Interviewer: The target is a bacterial cupin type-2 domain-containing protein, possibly just one domain of it, and the binder is a nanobody.

Target sequence: MKLFDLQEFAKFGSDKPFRELLFDSPNLRVLNFNFEPGQEMPVHSHPGDSEVALLILEGEGMFTGGAQDVPARAGVLQIMPVSQPHGLKAKTRLRLLVFIAPTL

Starting nanobody: QVQLVETGGGLVQAGGSLRLSCATSGFDLDDYIVGWYRQAPGKERELVASIANGDMTRYADSVKGRFTISRDNAKNTISLEMNSLKPDDTAVYYCNILDAFGIGPSNWGQGTQVTVSS

Folding the sequences together gives this model.
Amino acid sequence: MKLFDLQEFAKFGSDKPFRELLFDSPNLRVLNFNFEPGQEMPVHSHPGDSEVALLILEGEGMFTGGAQDVPARAGVLQIMPVSQPHGLKAKTRLRLLVFIAPTL
Amino acid sequence: QVQLVETGGGLVQAGGSLRLSCATSGFDLDDYIVGWYRQAPGKERELVASIANGDMTRYADSVKGRFTISRDNAKNTISLEMNSLKPDDTAVYYCNILDAFGIGPSNWGQGTQVTVSS
Repeated sequence: MKLFDLQEFAKFGSDKPFRELLFDSPNLRVLNFNFEPGQEMPVHSHPGDSEVALLILEGEGMFTGGAQDVPARAGVLQIMPVSQPHGLKAKTRLRLLVFIAPTL
Repeated sequence: QVQLVETGGGLVQAGGSLRLSCATSGFDLDDYIVGWYRQAPGKERELVASIANGDMTRYADSVKGRFTISRDNAKNTISLEMNSLKPDDTAVYYCNILDAFGIGPSNWGQGTQVTVSS
């Protein structure tokens, strides 16, 4: 059993989003990304059968990569195949939890 | 193509210390997440320590307070200082990297063997 308390003081990067690897096994990878306003996860995709889930922990922004941008806010969860274009733009300070399963 | 070479393993008594090194191919290490992993006989590979941009580090509970991960950007190396070693730390240790999206290479290196005798 692994336990993570994500309520500790969050860190943010000035040039690039802050990134942190929480857990990494053959079946599951968990990362935390924290954004200052205007920072983004550029639209991308990756070959393979894995799925990615994006959970907004705090803040507001837009999910990108689809036909139109979709509002993202705390508590919203987006799940898609890694092969489907996806990204995120932060409007406010934003904390994101990312799950990839199985790992790539 | 990213290349990672692990060194520094060996045989050590319980309570002893080792320093592992991971030599990289000269990329800007701050653009990647680097992890040290270990695989004991008959077990799956597990994440032991990681370092990301802004020198953010994280450790598995089993090694907190005993292991320290660090980077030297001038030498393009990531180190794992292991103190107060225990027989349960016996494993092959690997380093690996993830890109800005959390995606890693498909290949693992050969690793470096750490053996801790009682």

Where is the site?

Designer: It covers the target's strand from Phe18 to Asp24, nearby strand residues such as Arg29 and Met41, and loops carrying Lys11, Lys16, His44 and His46. Numbering is sequential along each chain, rather than by an antibody scheme. Every complex is modeled and every binding outcome predicted, with nothing measured.

Interviewer: Each variant is compared with its parent, the best design so far. What about A100I with I103P, in CDR3?

Designer: Ala100 grazes the target's Arg19 and Phe33, while Ile103 rests on its His46 and Leu104. Predicted affinity is lower. Ile100 reaches a hydrophobic patch including the target's Leu31, Phe33 and Met41, but Pro103 has no steady contact, and the shifted pose loses hydrogen bonds to Arg19. Those losses may outweigh the new packing.

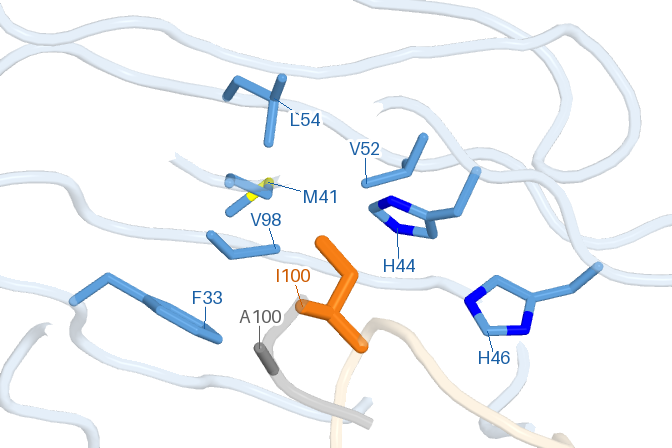
A100I near the target's Phe33, Met41 and Val98, with the old binder laid onto the new pose; old side chains are gray, new ones orange and target residues blue. Each close-up shows one of several predicted models, with close polar atoms joined by dashes; the text counts only contacts that most of the models share.

Interviewer: And L98A with A100V?

Designer: Leu98 lies against the target's Leu21 and Arg29, and Ala100 makes only glancing contact. Predicted affinity is far lower, with no reliable pose. Shortening the leucine may remove useful packing, though the valine could also be responsible.

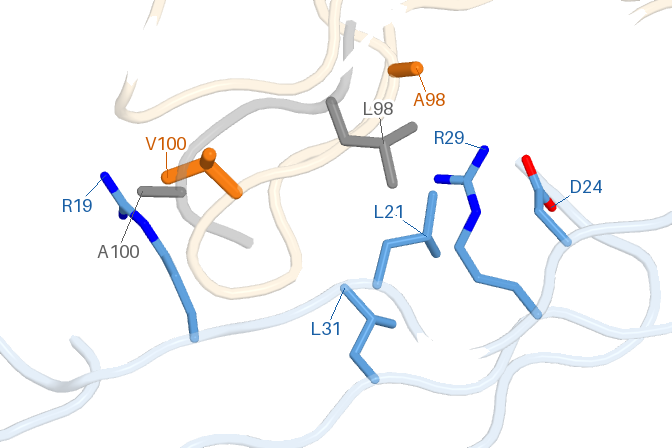
L98A and A100V beside the target's Arg19, Leu21, Arg29 and Leu31.

Interviewer: How does D31S with L98E fare?

Designer: Asp31, in CDR1, forms a salt bridge with the target's Lys16 and a backbone hydrogen bond to Arg19; Leu98 touches Leu21 and Arg29. This variant has lower predicted affinity. Ser31 hydrogen-bonds to Lys16 and Glu98 pairs with Arg29, but the pose shifts and framework Tyr37 leaves the target's Asp24. The new charge pair apparently cannot repay the lost contacts.

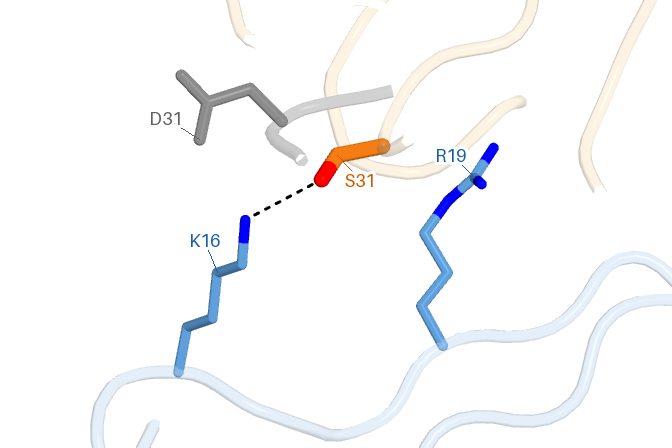
D31S with the target's Lys16 and Arg19.

Interviewer: What happens with A52S and I103R?

Designer: Ala52, in CDR2, brushes the target's Arg19, and Ile103 contacts His46 and Leu104. Predicted affinity comes out lower. Ser52 gains a hydrogen bond to the target's Glu20, while Arg103 keeps only His46. A charged side chain may suit that partly hydrophobic spot poorly.

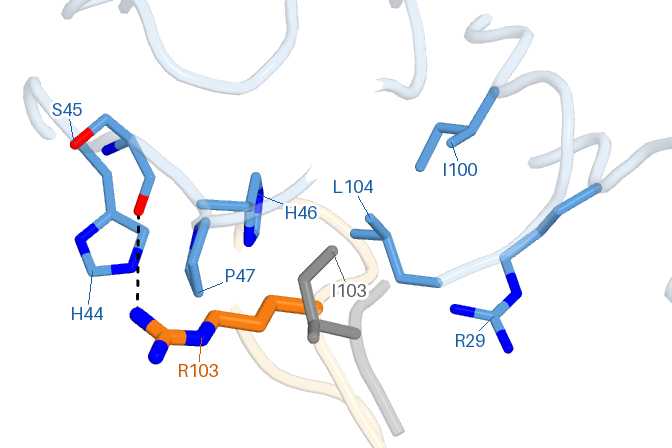
I103R among the target's His46, Ile100 and Leu104.

Interviewer: Take D99W with G102E.

Designer: Asp99 hardly meets the target's Arg19, while the Gly102 backbone hydrogen-bonds to its Arg29. Predicted affinity is much lower, and the pose is uncertain. The loop may need glycine's flexibility, or lack room for tryptophan.

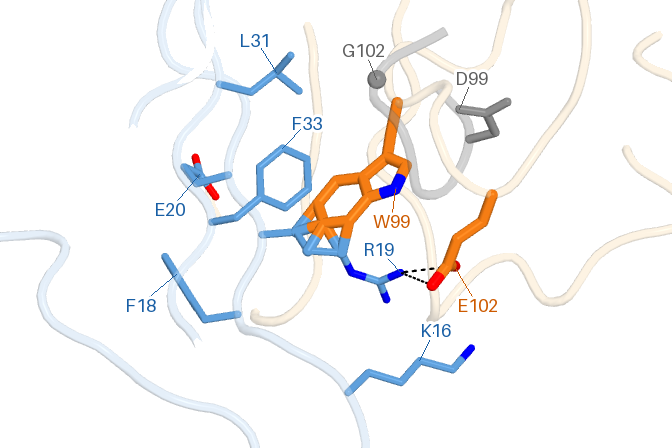
D99W and G102E with the target's Arg19, Leu31 and Phe33.

Interviewer: What about N53Y with F101L?

Designer: Asn53 hydrogen-bonds to the target's backbone at Pro17 and Arg19, and Phe101 sits against its Met41 and His44. The pair leaves predicted affinity far lower, without a dependable pose. Losing either the amide's hydrogen bonds or the ring's broad surface could explain it.

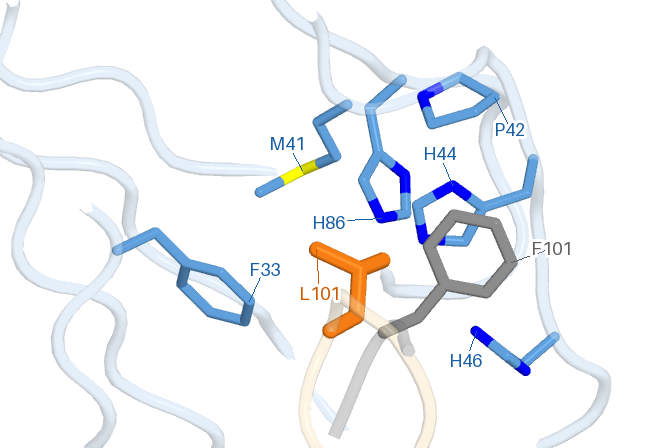
F101L beside the target's Met41, Pro42 and His44.

Interviewer: And F101Y with I103F?

Designer: Phe101 touches the target's Met41 and His44, and Ile103 its His46 and Leu104. Predicted affinity is higher, so this becomes the parent. Tyr101 adds the target's Pro42, and Phe103 extends to its Val82 and Ile100. The larger ring at 103 plausibly fills that patch better, though neither substitution is seen alone.

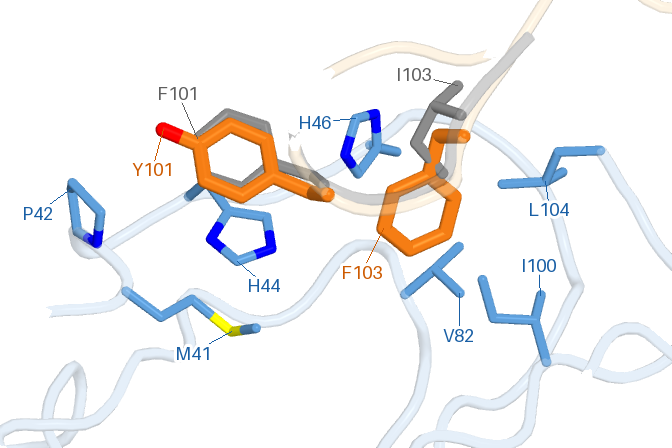
I103F and F101Y with the target's Met41, Pro42, His44, His46, Val82 and Ile100.

Interviewer: How about L98W with G102R?

Designer: Leu98 still meets the target's Leu21 and Arg29, and Gly102 bonds to that arginine. Here predicted affinity is far lower, and no convincing pose emerges. Both substitutions add bulk near Arg29, so crowding is possible, as is charge repulsion.

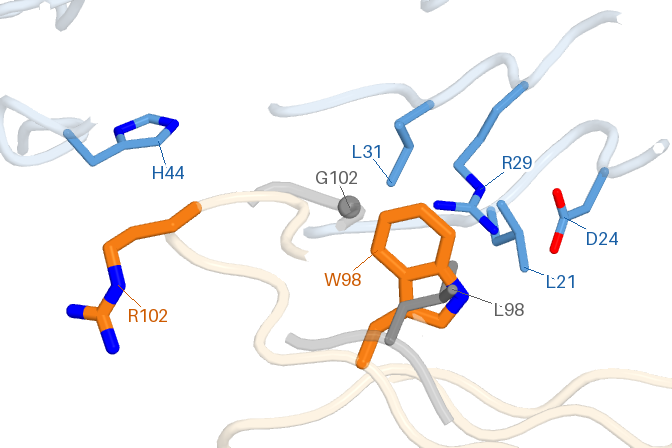
L98W and G102R near the target's Leu21, Arg29 and Leu31.

Interviewer: What does A52S with M56S do?

Designer: In this parent, Ala52 touches the target's Arg19, and Met56 its Lys11 and Phe18. The result is higher predicted affinity, and both serines carry forward. Ser52 nestles against the target's Phe18 and Glu20, while Ser56 keeps methionine's partners and adds a hydrogen bond to Lys11. Small polar groups seem to suit this charged surface. A52S also appears in the less favorable I103R variant, so its effect may depend on the accompanying substitution.

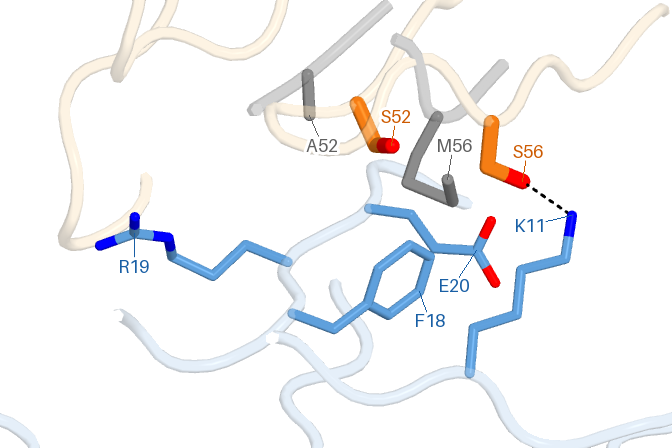
M56S and A52S with the target's Lys11, Phe18, Arg19 and Glu20.

Interviewer: Consider D31P with N53R.

Designer: Asp31 now forms salt bridges with the target's Lys16 and Arg19, and Asn53 holds the neighboring target backbone. Predicted affinity is far lower, with no trustworthy pose. Removing an acid and adding a base probably both work against this positive patch.

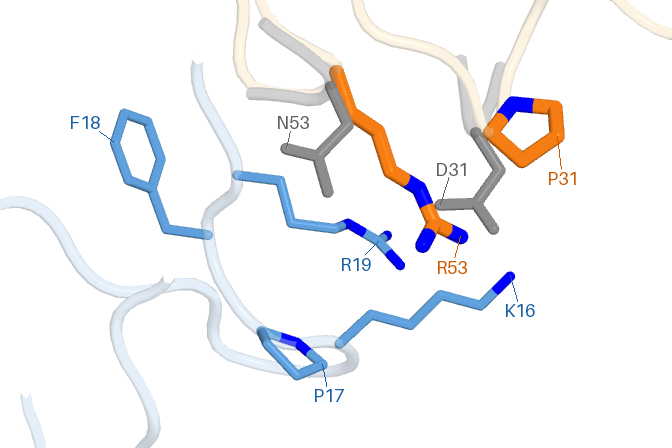
N53R and D31P, laid onto the earlier design's pose, near the target's Lys16, Pro17 and Arg19.

Interviewer: And D31Q with R58K?

Designer: Asp31 has those same salt bridges, while Arg58 pairs with the target's Glu20 and leans on Leu22. Much lower predicted affinity follows, and the pose is unresolved. Glutamine lacks the charge, and lysine lacks arginine's reach and flat tip; either could matter.

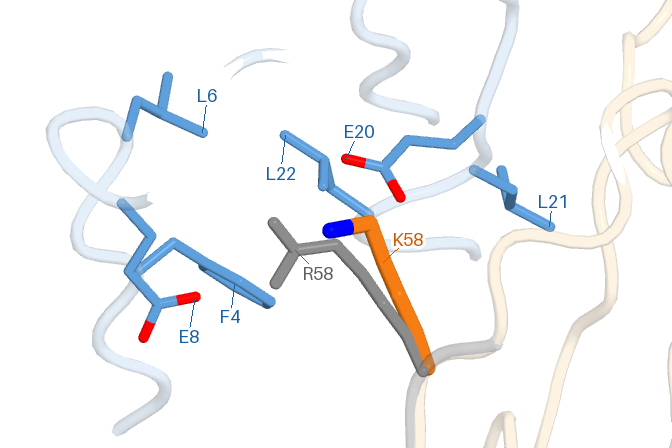
R58K, laid onto the earlier design's pose, beside the target's Glu20 and Leu22.

Interviewer: What about S52R with S56G?

Designer: Ser52 touches the target's Phe18 and Glu20, and Ser56 its Phe18 and Lys11. Predicted affinity ends up far lower, with no credible pose. Arginine may be too large here, and glycine cannot supply serine's hydroxyl.

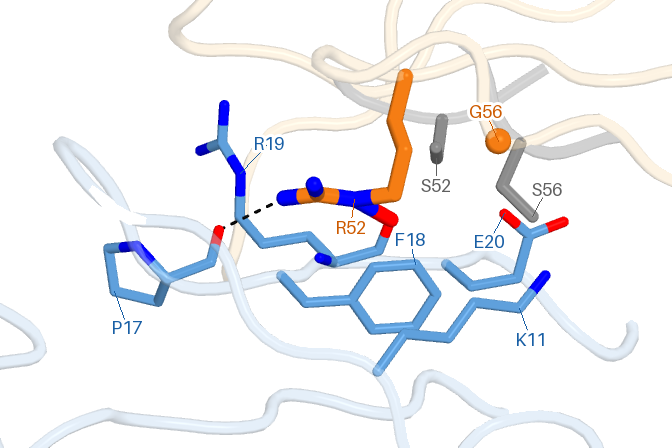
S52R and S56G with the target's Lys11, Phe18 and Glu20.

Interviewer: How does G54E with Y101F turn out?

Designer: Gly54 has no lasting contact, and Tyr101 covers the target's Met41, Pro42 and His44. Predicted affinity is higher, making this the parent. Glu54 settles against the target's Gly13 and Phe18 without forming a salt bridge. Phe101 retains all of tyrosine's partners, so the hydroxyl looks dispensable. The added packing at 54 may help, but the two effects cannot be separated.

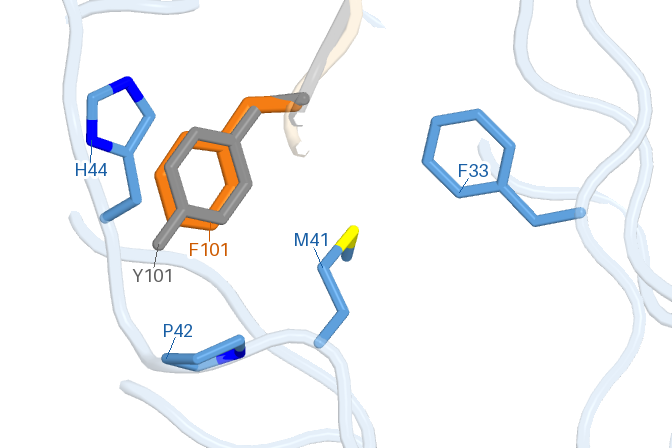
Y101F beside the target's Met41, Pro42 and His44.

Interviewer: And N53R with S56G?

Designer: Asn53 bonds to the target's backbone at Pro17 and Arg19, and Ser56 to its Lys11. This gives far lower predicted affinity. Arg53 finds the target's Asp15, but loses the backbone bonds and sits close to the like-charged Lys16. Gly56 has no steady contact, and the binder's Asp31 loses its salt bridge to Arg19. One new charge pair seems a poor trade for that network.

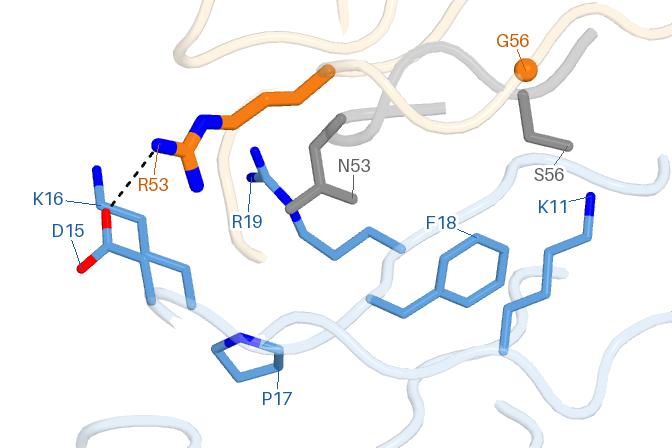
N53R and S56G near the target's Lys11, Asp15, Lys16 and Arg19.

Interviewer: What happens with S56R and F103N?

Designer: Ser56 contacts the target's Lys11 and Phe18, and Phe103 its His46, Val82 and Ile100. Predicted affinity is much lower. Arg56 gives up Lys11 but gains a salt bridge to Glu20, while Asn103 retains only His46. Lost hydrophobic packing is a likely cost, as is another break between Asp31 and the target's Arg19.

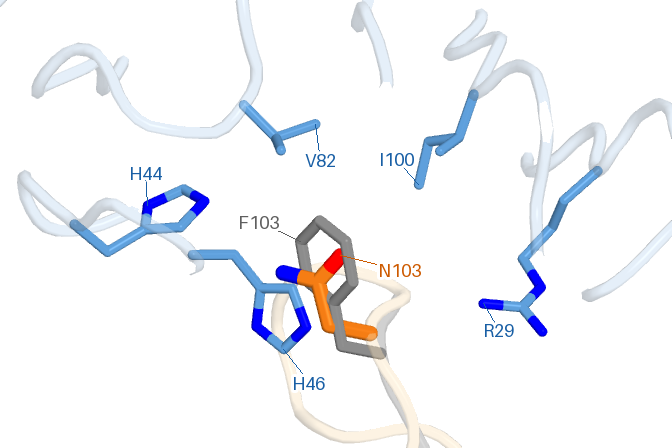
F103N with the target's His46, Val82 and Ile100.

Interviewer: And S56F with F101D?

Designer: Ser56 hydrogen-bonds to the target's Lys11, and Phe101 spans its Met41, Pro42 and His44. For this pair, predicted affinity is far lower. Phe56 touches Lys11 and Phe18 without the hydrogen bond, and Asp101 keeps only His44. A short acid probably cannot replace a ring on that largely nonpolar surface.

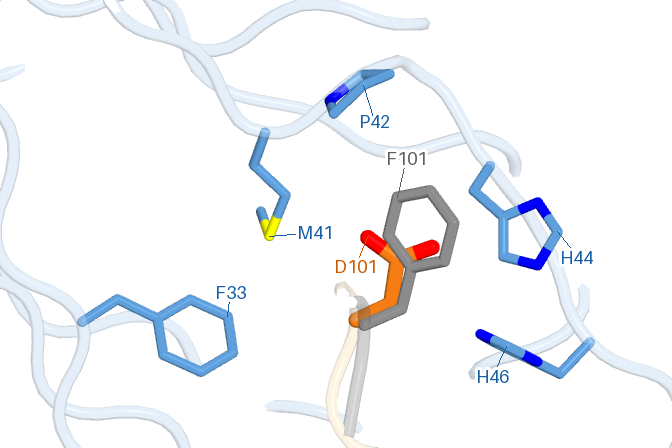
F101D beside the target's Met41, Pro42 and His44.

Interviewer: Which design is best overall?

Designer: The one carrying A52S, G54E, M56S and I103F, with position 101 back to phenylalanine. Its predicted affinity is far higher than the starting nanobody's, and its interface is modeled with confidence.

Final sequence: QVQLVETGGGLVQAGGSLRLSCATSGFDLDDYIVGWYRQAPGKERELVASISNEDSTRYADSVKGRFTISRDNAKNTISLEMNSLKPDDTAVYYCNILDAFGFGPSNWGQGTQVTVSS

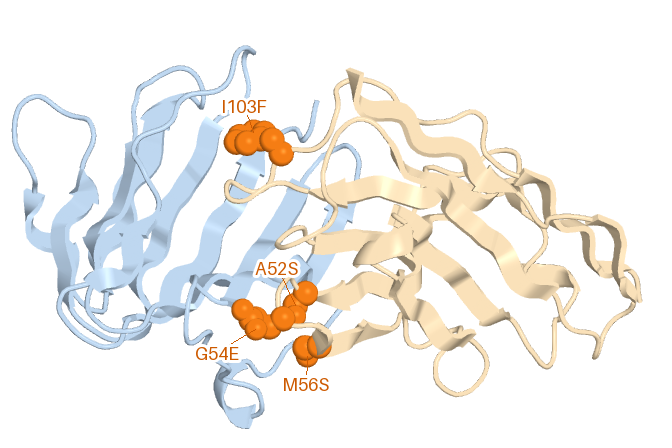
The final complex, with the target pale blue, the binder pale orange and side chains that differ from the start as orange spheres.

Interviewer: What does this target want from a binder?

Designer: The substitutions come in pairs, so single-position lessons are inferences. Along the target's strand and adjoining loop, the predictions favor a polar network: Asp31 facing Lys16 and Arg19, Asn53 bonding to the backbone, and Arg58 pairing with Glu20. They favor small serines at 52 and 56 and accommodate glutamate at 54, while framework Tyr37 holds the target's Asp24.

In CDR3 they favor Leu98 and Gly102 beside the target's Arg29, an aromatic ring at 101 over Met41 and His44, and phenylalanine at 103 against His46, Val82 and Ile100. They disfavor neutralizing Asp31, putting bulk at 52, 53 or 102, and trading hydrophobic packing at 98, 101 or 103 for charged or small polar groups.